Biochemist: The target is ribosomal protein S18 acetylase RimI from Bacteroidota: MTAYTLRPATLTDLSTIGMLAHDIWWKTYPGIISEAQIHYMLDAMYSEKALQVQLENGYTFLLLYEGAKPIGFVAYAPMRPDQTVRIEKIYLHPAYQGKRLGRKMIDEVATLTQRQGGKALELNVNRSNPAKGFYERCGFVITQEVDLPIGEFWMNDYIMRKELA

The starting minibinder is: GLTPFLRMLEELKPLFKEVYKEYPDFESKKKAITEIIRRVFRENGYKIRITEEDVEDILRNAKNAEAFFIDFLESLFRGLNQ

Structure prediction before any mutation:
Amino acid sequence: MTAYTLRPATLTDLSTIGMLAHDIWWKTYPGIISEAQIHYMLDAMYSEKALQVQLENGYTFLLLYEGAKPIGFVAYAPMRPDQTVRIEKIYLHPAYQGKRLGRKMIDEVATLTQRQGGKALELNVNRSNPAKGFYERCGFVITQEVDLPIGEFWMNDYIMRKELA
Amino acid sequence: GLTPFLRMLEELKPLFKEVYKEYPDFESKKKAITEIIRRVFRENGYKIRITEEDVEDILRNAKNAEAFFIDFLESLFRGLNQ
């Protein structure tokens, strides 16, 4: 039986997260953004130094494993005063999609949030992103439309929220 | 080789660091960051409509300038990669 485990990352896992992000990004984003942008974003957000900054800022990363193999991760910010936790990153290796593993990661964040007295999860998703349907099936609903207009580049997101029991 | 847009993003790093050093309270930091983003984008030929409310969502979690920049980049990337 294949075992899928999800556990908190520590400082010793940063290179693993970085390598996984590198692998996923190079399988996902060529043809969508330039190679220069892929290199820049991986260095800026997923270098060991950048990941350390995020951990020290209070982010929690959970690593998803198939046995000993890391296959995905989810990252969330510290609980807000209104008892909301934001999921800021959720990545699954493309070879492992369609196995409800994205849901597994969300459900674990929900469980950990509830144990800490949290009332809701939030995330942003681009309005055109088909993952919106996946989040709806996980119990998220659209609560807000967000525009962050940057020149001729609009960030057109839904904020989606899942109330926790 | 950084593209002109990515080079502009690099310009923000030391400016955000200066704001975190010079503006200890939340409201003054929010205002300064908002104006810096507006100015840098305008000076590099980009139009931007960013409000203090947009900045506030990022700023509430960002304990330092480096964390702010990473979170700002994450937000920007989400919008650019759809």

Structural biologist: All structures and binding effects here are computed estimates, untested by experiment.

Biochemist: Would the binder's L6V variant be a stronger or a weaker candidate for binding the target?

Structural biologist: Weaker, by prediction. In helix 1, L6 rests against target A36 and Y40. Valine keeps only Y40, and binder L2 loses its contact there, so leucine's extra reach probably matters.

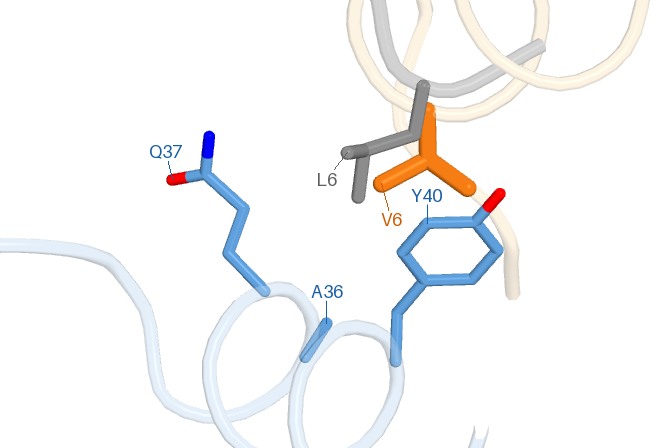
L6V near target A36, Q37 and Y40, with the old side chain gray, the new one orange and target residues blue. Only one of the repeated predictions is pictured each time, with dashes for its possible hydrogen bonds; some don't hold up in repeat predictions, and the text doesn't count them.

Biochemist: Tell me whether the Y46M variant gains or loses affinity.

Structural biologist: Neither; predicted affinity is about unchanged, so tyrosine stays. Either side chain at this loop position lies against target G151, suggesting the ring is dispensable.

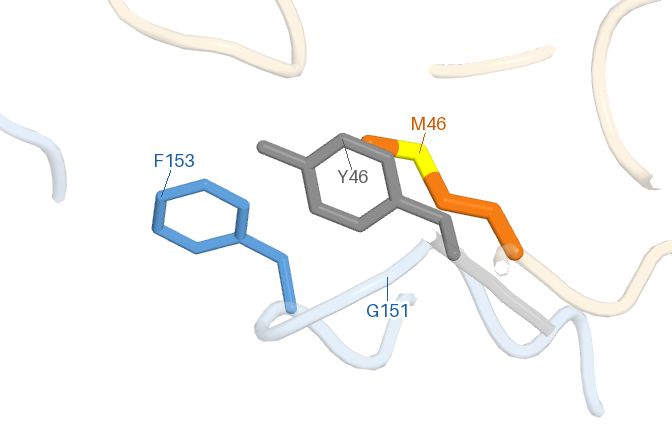
Y46M near target G151 and F153.

Biochemist: True or false: the variant with A67N and G79W binds less tightly than the running best.

Structural biologist: True, it is predicted to bind far less tightly. In helix 4, A67 sits against target N57, and G79 grazes target N126. The variant cannot be placed reliably on the target. Crowding is plausible, but neither mutation can be singled out.

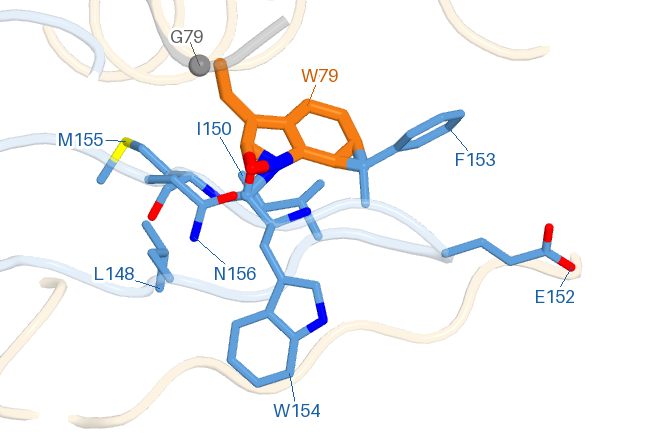
G79W near target I150, F153 and M155.

Biochemist: If you tried E10G with K47Q, what outcome would you anticipate?

Structural biologist: A decline in predicted binding. In helix 1, E10 lies against target Y40 and hydrogen-bonds to it. Glycine hardly reaches that ring, and binder L2 loses it too. Q47, in a binder loop, gains contact with target P149, apparently too little to compensate.

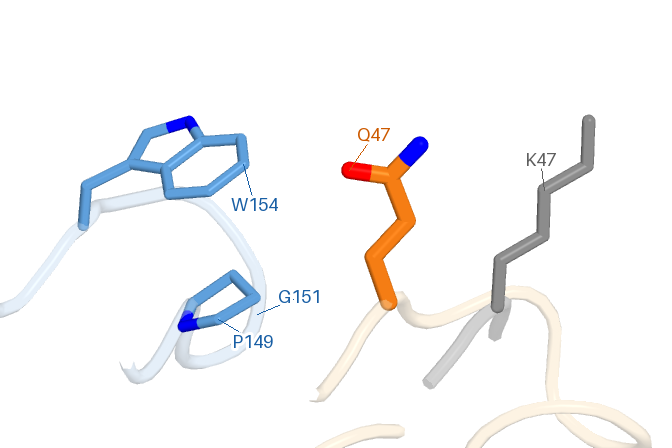
K47Q near target P149, G151 and W154.

Biochemist: Weaker or stronger: the binder with S75A?

Structural biologist: Stronger in the prediction, making it the running best. In helix 4, S75 only brushes target M155, whereas alanine settles against it. A methyl group probably suits that nonpolar neighbor better than a hydroxyl does, and alanine also favors helices.

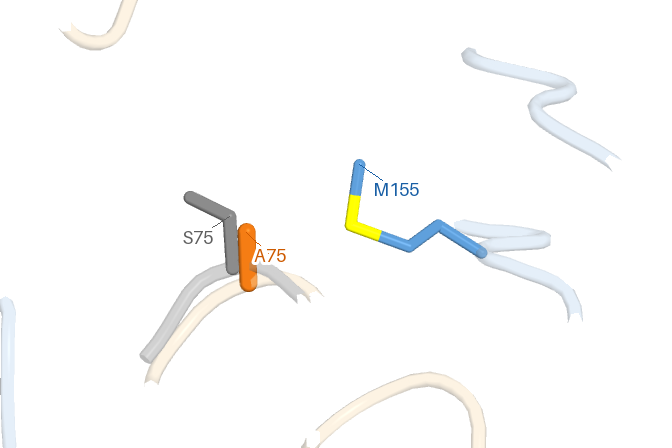
S75A beside target M155.

Biochemist: Does A62V with Q82V confer improved recognition of the target?

Structural biologist: No, predicted recognition worsens. Both lie in binder loops. Position 62 skims target N57 either way, while V82 gives up glutamine's faint contact with target N126. Such small changes don't explain the decline.

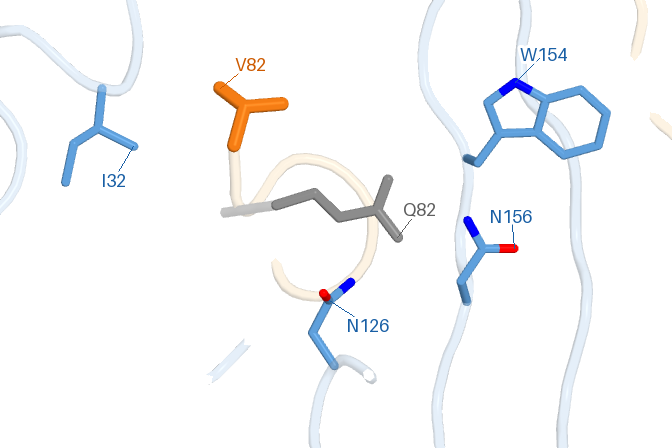
Q82V near target I32, N126 and W154.

Biochemist: Would K21E with N81L make a stronger or a weaker candidate?

Structural biologist: Stronger, the predictions suggest, and both carry forward. Position 21 in helix 1 has no lasting target contact before or after. In the binder's tail, N81 touches target Y29; leucine keeps that, adds target W25, and hydrogen-bonds to Y29 through its backbone. Leucine against aromatic rings is the likelier explanation, though no variant isolates it.

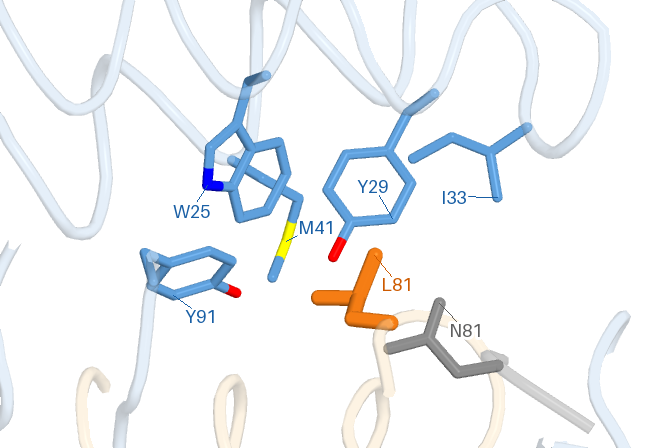
N81L near target W25 and Y29, with the old binder laid onto the new pose.

Biochemist: Tell me whether the E74K variant gains or loses affinity.

Structural biologist: It loses predicted affinity. E74 in helix 4 touches target M45 and forms a salt bridge with target K89. Lysine keeps M45, reaches target Y59 and hydrogen-bonds to target Q54, but losing the charge pair probably outweighs those gains.

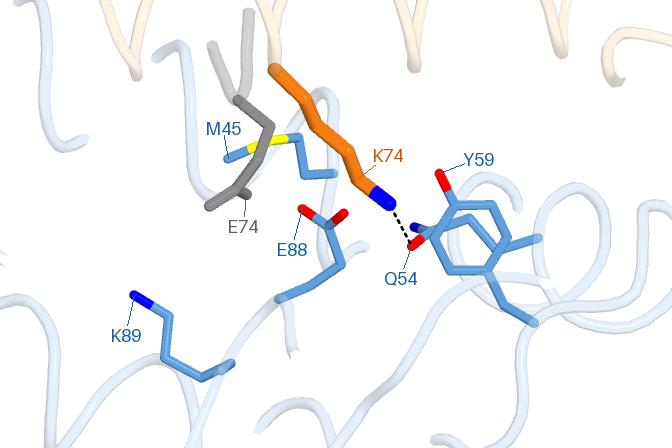
E74K near target M45, Q54, Y59 and K89.

Biochemist: True or false: the E66L variant binds less tightly than the running best.

Structural biologist: True, by a large predicted margin. Both residues at this helix 4 position touch target V53, but only glutamate pairs with target K49. New hydrogen bonds elsewhere don't rescue the variant, which suggests the negative charge matters.

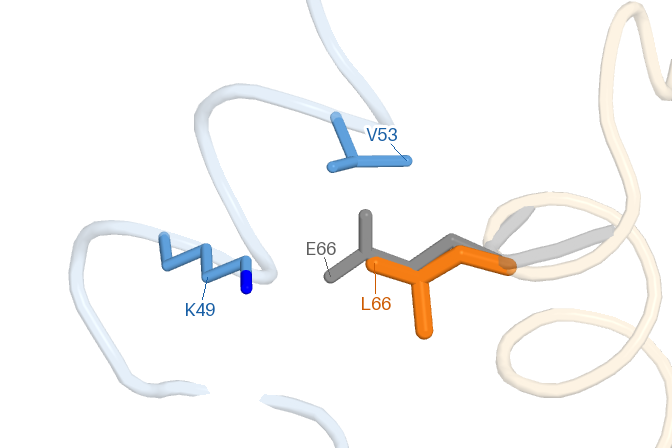
E66L near target K49 and V53.

Biochemist: What would you anticipate from N64E with F77Y?

Structural biologist: A steep decline in modelled binding. Binder loop residue N64 just grazes target V53, while glutamate comes near target E56, inviting repulsion. In helix 4, tyrosine keeps F77's contact with target M41, adds target F153 and hydrogen-bonds to target Q37. However, binder F41 and K63 lose their packing against target I150 and N57, respectively. Either mutation could be responsible.

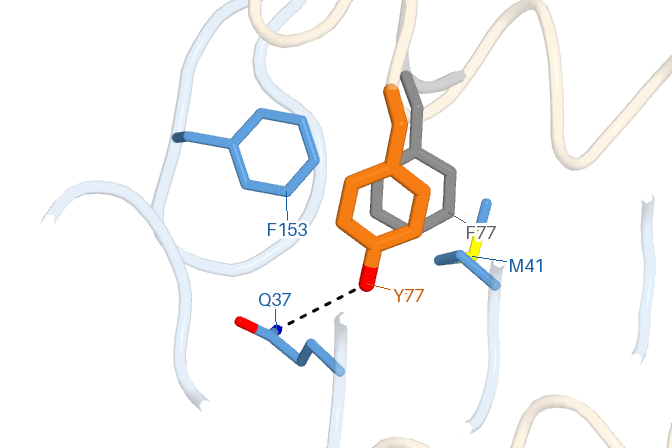
F77Y near target Q37, M41 and F153.

Biochemist: Weaker or stronger: the binder with K63Y and A67R?

Structural biologist: Far weaker, as computed. Binder loop residue K63 hydrogen-bonds with target E56 and N57, and binder A67 also nestles against N57. No dependable pose emerges for the variant. That also happens in the variant containing A67N, hinting at limited room there, though neither changes A67 alone.

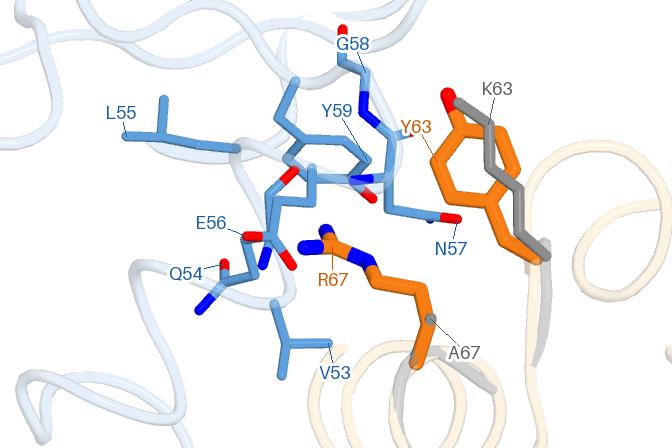
A67R and K63Y near target E56 and N57, with the variant laid onto the earlier design's pose.

Biochemist: Does F77E confer improved recognition?

Structural biologist: No, predicted recognition worsens greatly. Binder F77 leans on target M41. Glutamate instead touches target W25 and M45 and hydrogen-bonds to target Y91. Pulling a charge out of water into these largely nonpolar surroundings probably costs more than the bond repays.

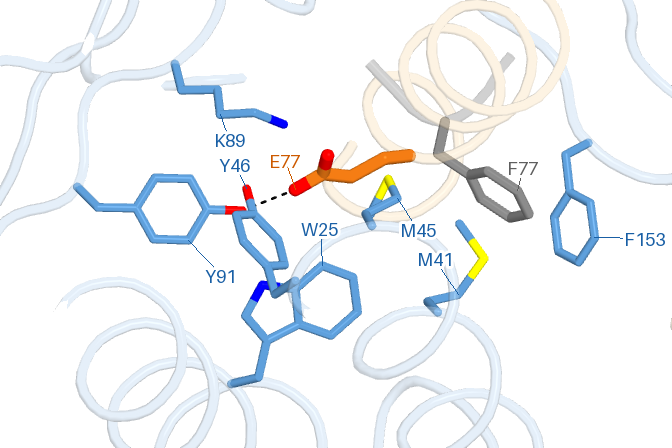
F77E near target W25, M41, M45 and Y91.

Biochemist: Would D57E with D71F make a stronger or a weaker candidate?

Structural biologist: Stronger by prediction, and both join the running best. In helix 3, D57 scarcely reaches target R80, whereas the longer glutamate forms a salt bridge with target R86. In helix 4, D71 hydrogen-bonds to target Y59; phenylalanine spreads across target Q54, N57 and Y59, while binder E74 takes over bonding to Y59. Charge pairing, broader packing or both may help.

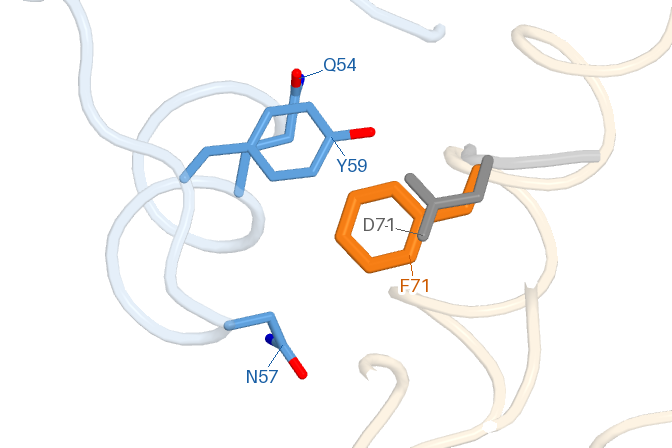
D71F near target Q54, N57 and Y59.

Biochemist: Tell me whether the E22K variant gains or loses affinity.

Structural biologist: Neither; computed affinity is about the same, so E22 stays. This helix 1 position has no persistent target contact with either charge, which probably explains the tolerance.

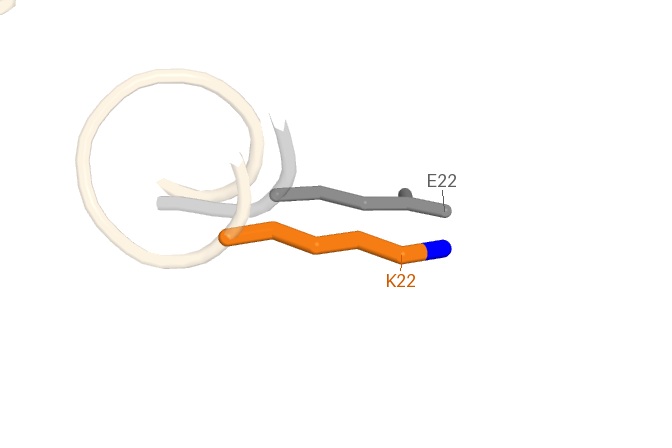
E22K, with no target residue close enough to draw.

Biochemist: True or false: the variant with L6I and R78K binds less tightly than the running best.

Structural biologist: True, according to the predictions. Isoleucine, like valine, keeps target Y40 but loses target A36. In helix 4, lysine preserves R78's salt bridge with target E88 but loses its packing against target R86 and N124. Shape may matter at either site, even with chemistry conserved.

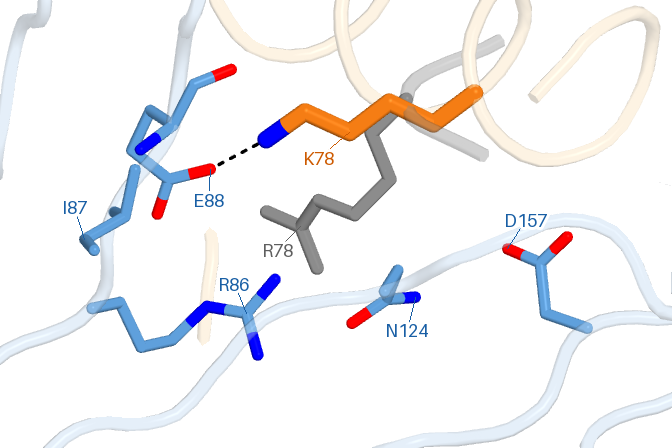
R78K near target R86, E88 and N124.

Biochemist: If you tried F41Y, what would you anticipate?

Structural biologist: An improvement in predicted binding, so it carries forward. This helix 2 ring shifts from target I150 to G151. Binder F5 and Y46 gain contact with target E152, and binder L9 with target Y40, while some other contacts lapse. The hydroxyl shows no hydrogen bond to the target, so the benefit may come from resettling against this target loop.

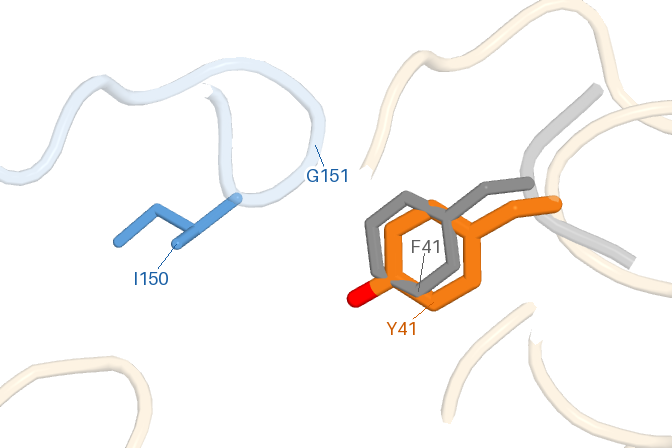
F41Y near target I150 and G151.

Biochemist: Weaker or stronger: the binder with L6Q and I70V?

Structural biologist: Weaker, as modelled. Binder L6 now rests on target A36, Q37 and Y40; glutamine keeps Y40 but trades the other packing for hydrogen bonds. In helix 4, I70 spans target A50, V53 and Q54, while the shorter valine retains only Q54. Lost nonpolar contact at either site could explain it.

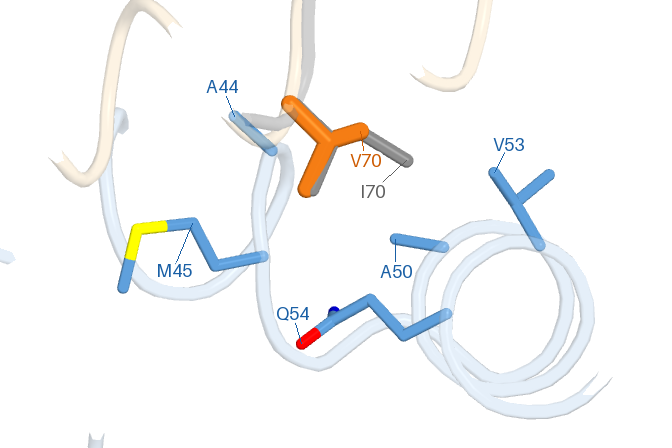
I70V near target A50, V53 and Q54.

Biochemist: Which design is best overall?

Structural biologist: The one carrying K21E, F41Y, D57E, D71F, S75A and N81L. It is predicted to bind far better than the start, with a confidently modelled interface: GLTPFLRMLEELKPLFKEVYEEYPDFESKKKAITEIIRRVYRENGYKIRITEEDVEEILRNAKNAEAFFIFFLEALFRGLLQ

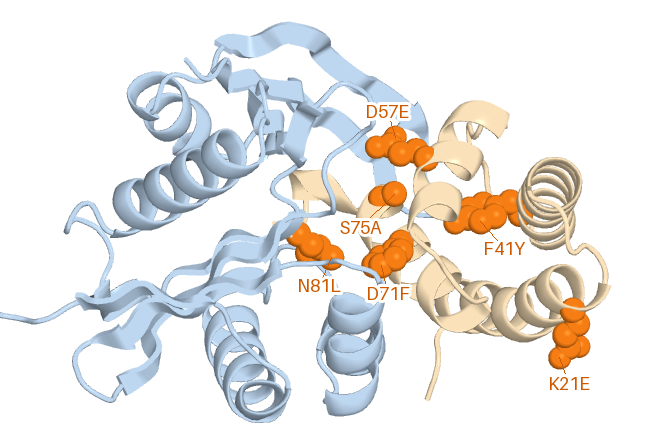
The final complex, with the target pale blue, the binder pale orange and side chains that differ from the start as orange spheres.

Biochemist: What does this target want from a binder?

Structural biologist: The predictions favor nonpolar packing along helix 4 and the tail: I70 against target A50 and V53, F71 against target Y59, A75 by target M155, F77 against target M41, and L81 against target W25 and Y29. Elsewhere they favor leucine at 6 reaching target A36, glutamate at 10 bonding to target Y40, and tyrosine at 41 beside target G151.

They also favor complementary charges: binder E74 with target K89, binder R78 with target E88, and binder E57 with a target arginine, R80 in the final model. Binder E66 appears worth keeping, although its bridge to target K49 is absent from that model. Support for binder positions 10, 57, 70, 71, 78 and 81 comes only from paired mutations.

The predictions discourage removing the binder's acids at 66 or 74, putting glutamate at 77, shortening L6 and, less certainly, enlarging A67. Added hydrogen bonds repeatedly fail to make up for lost packing or charge pairing.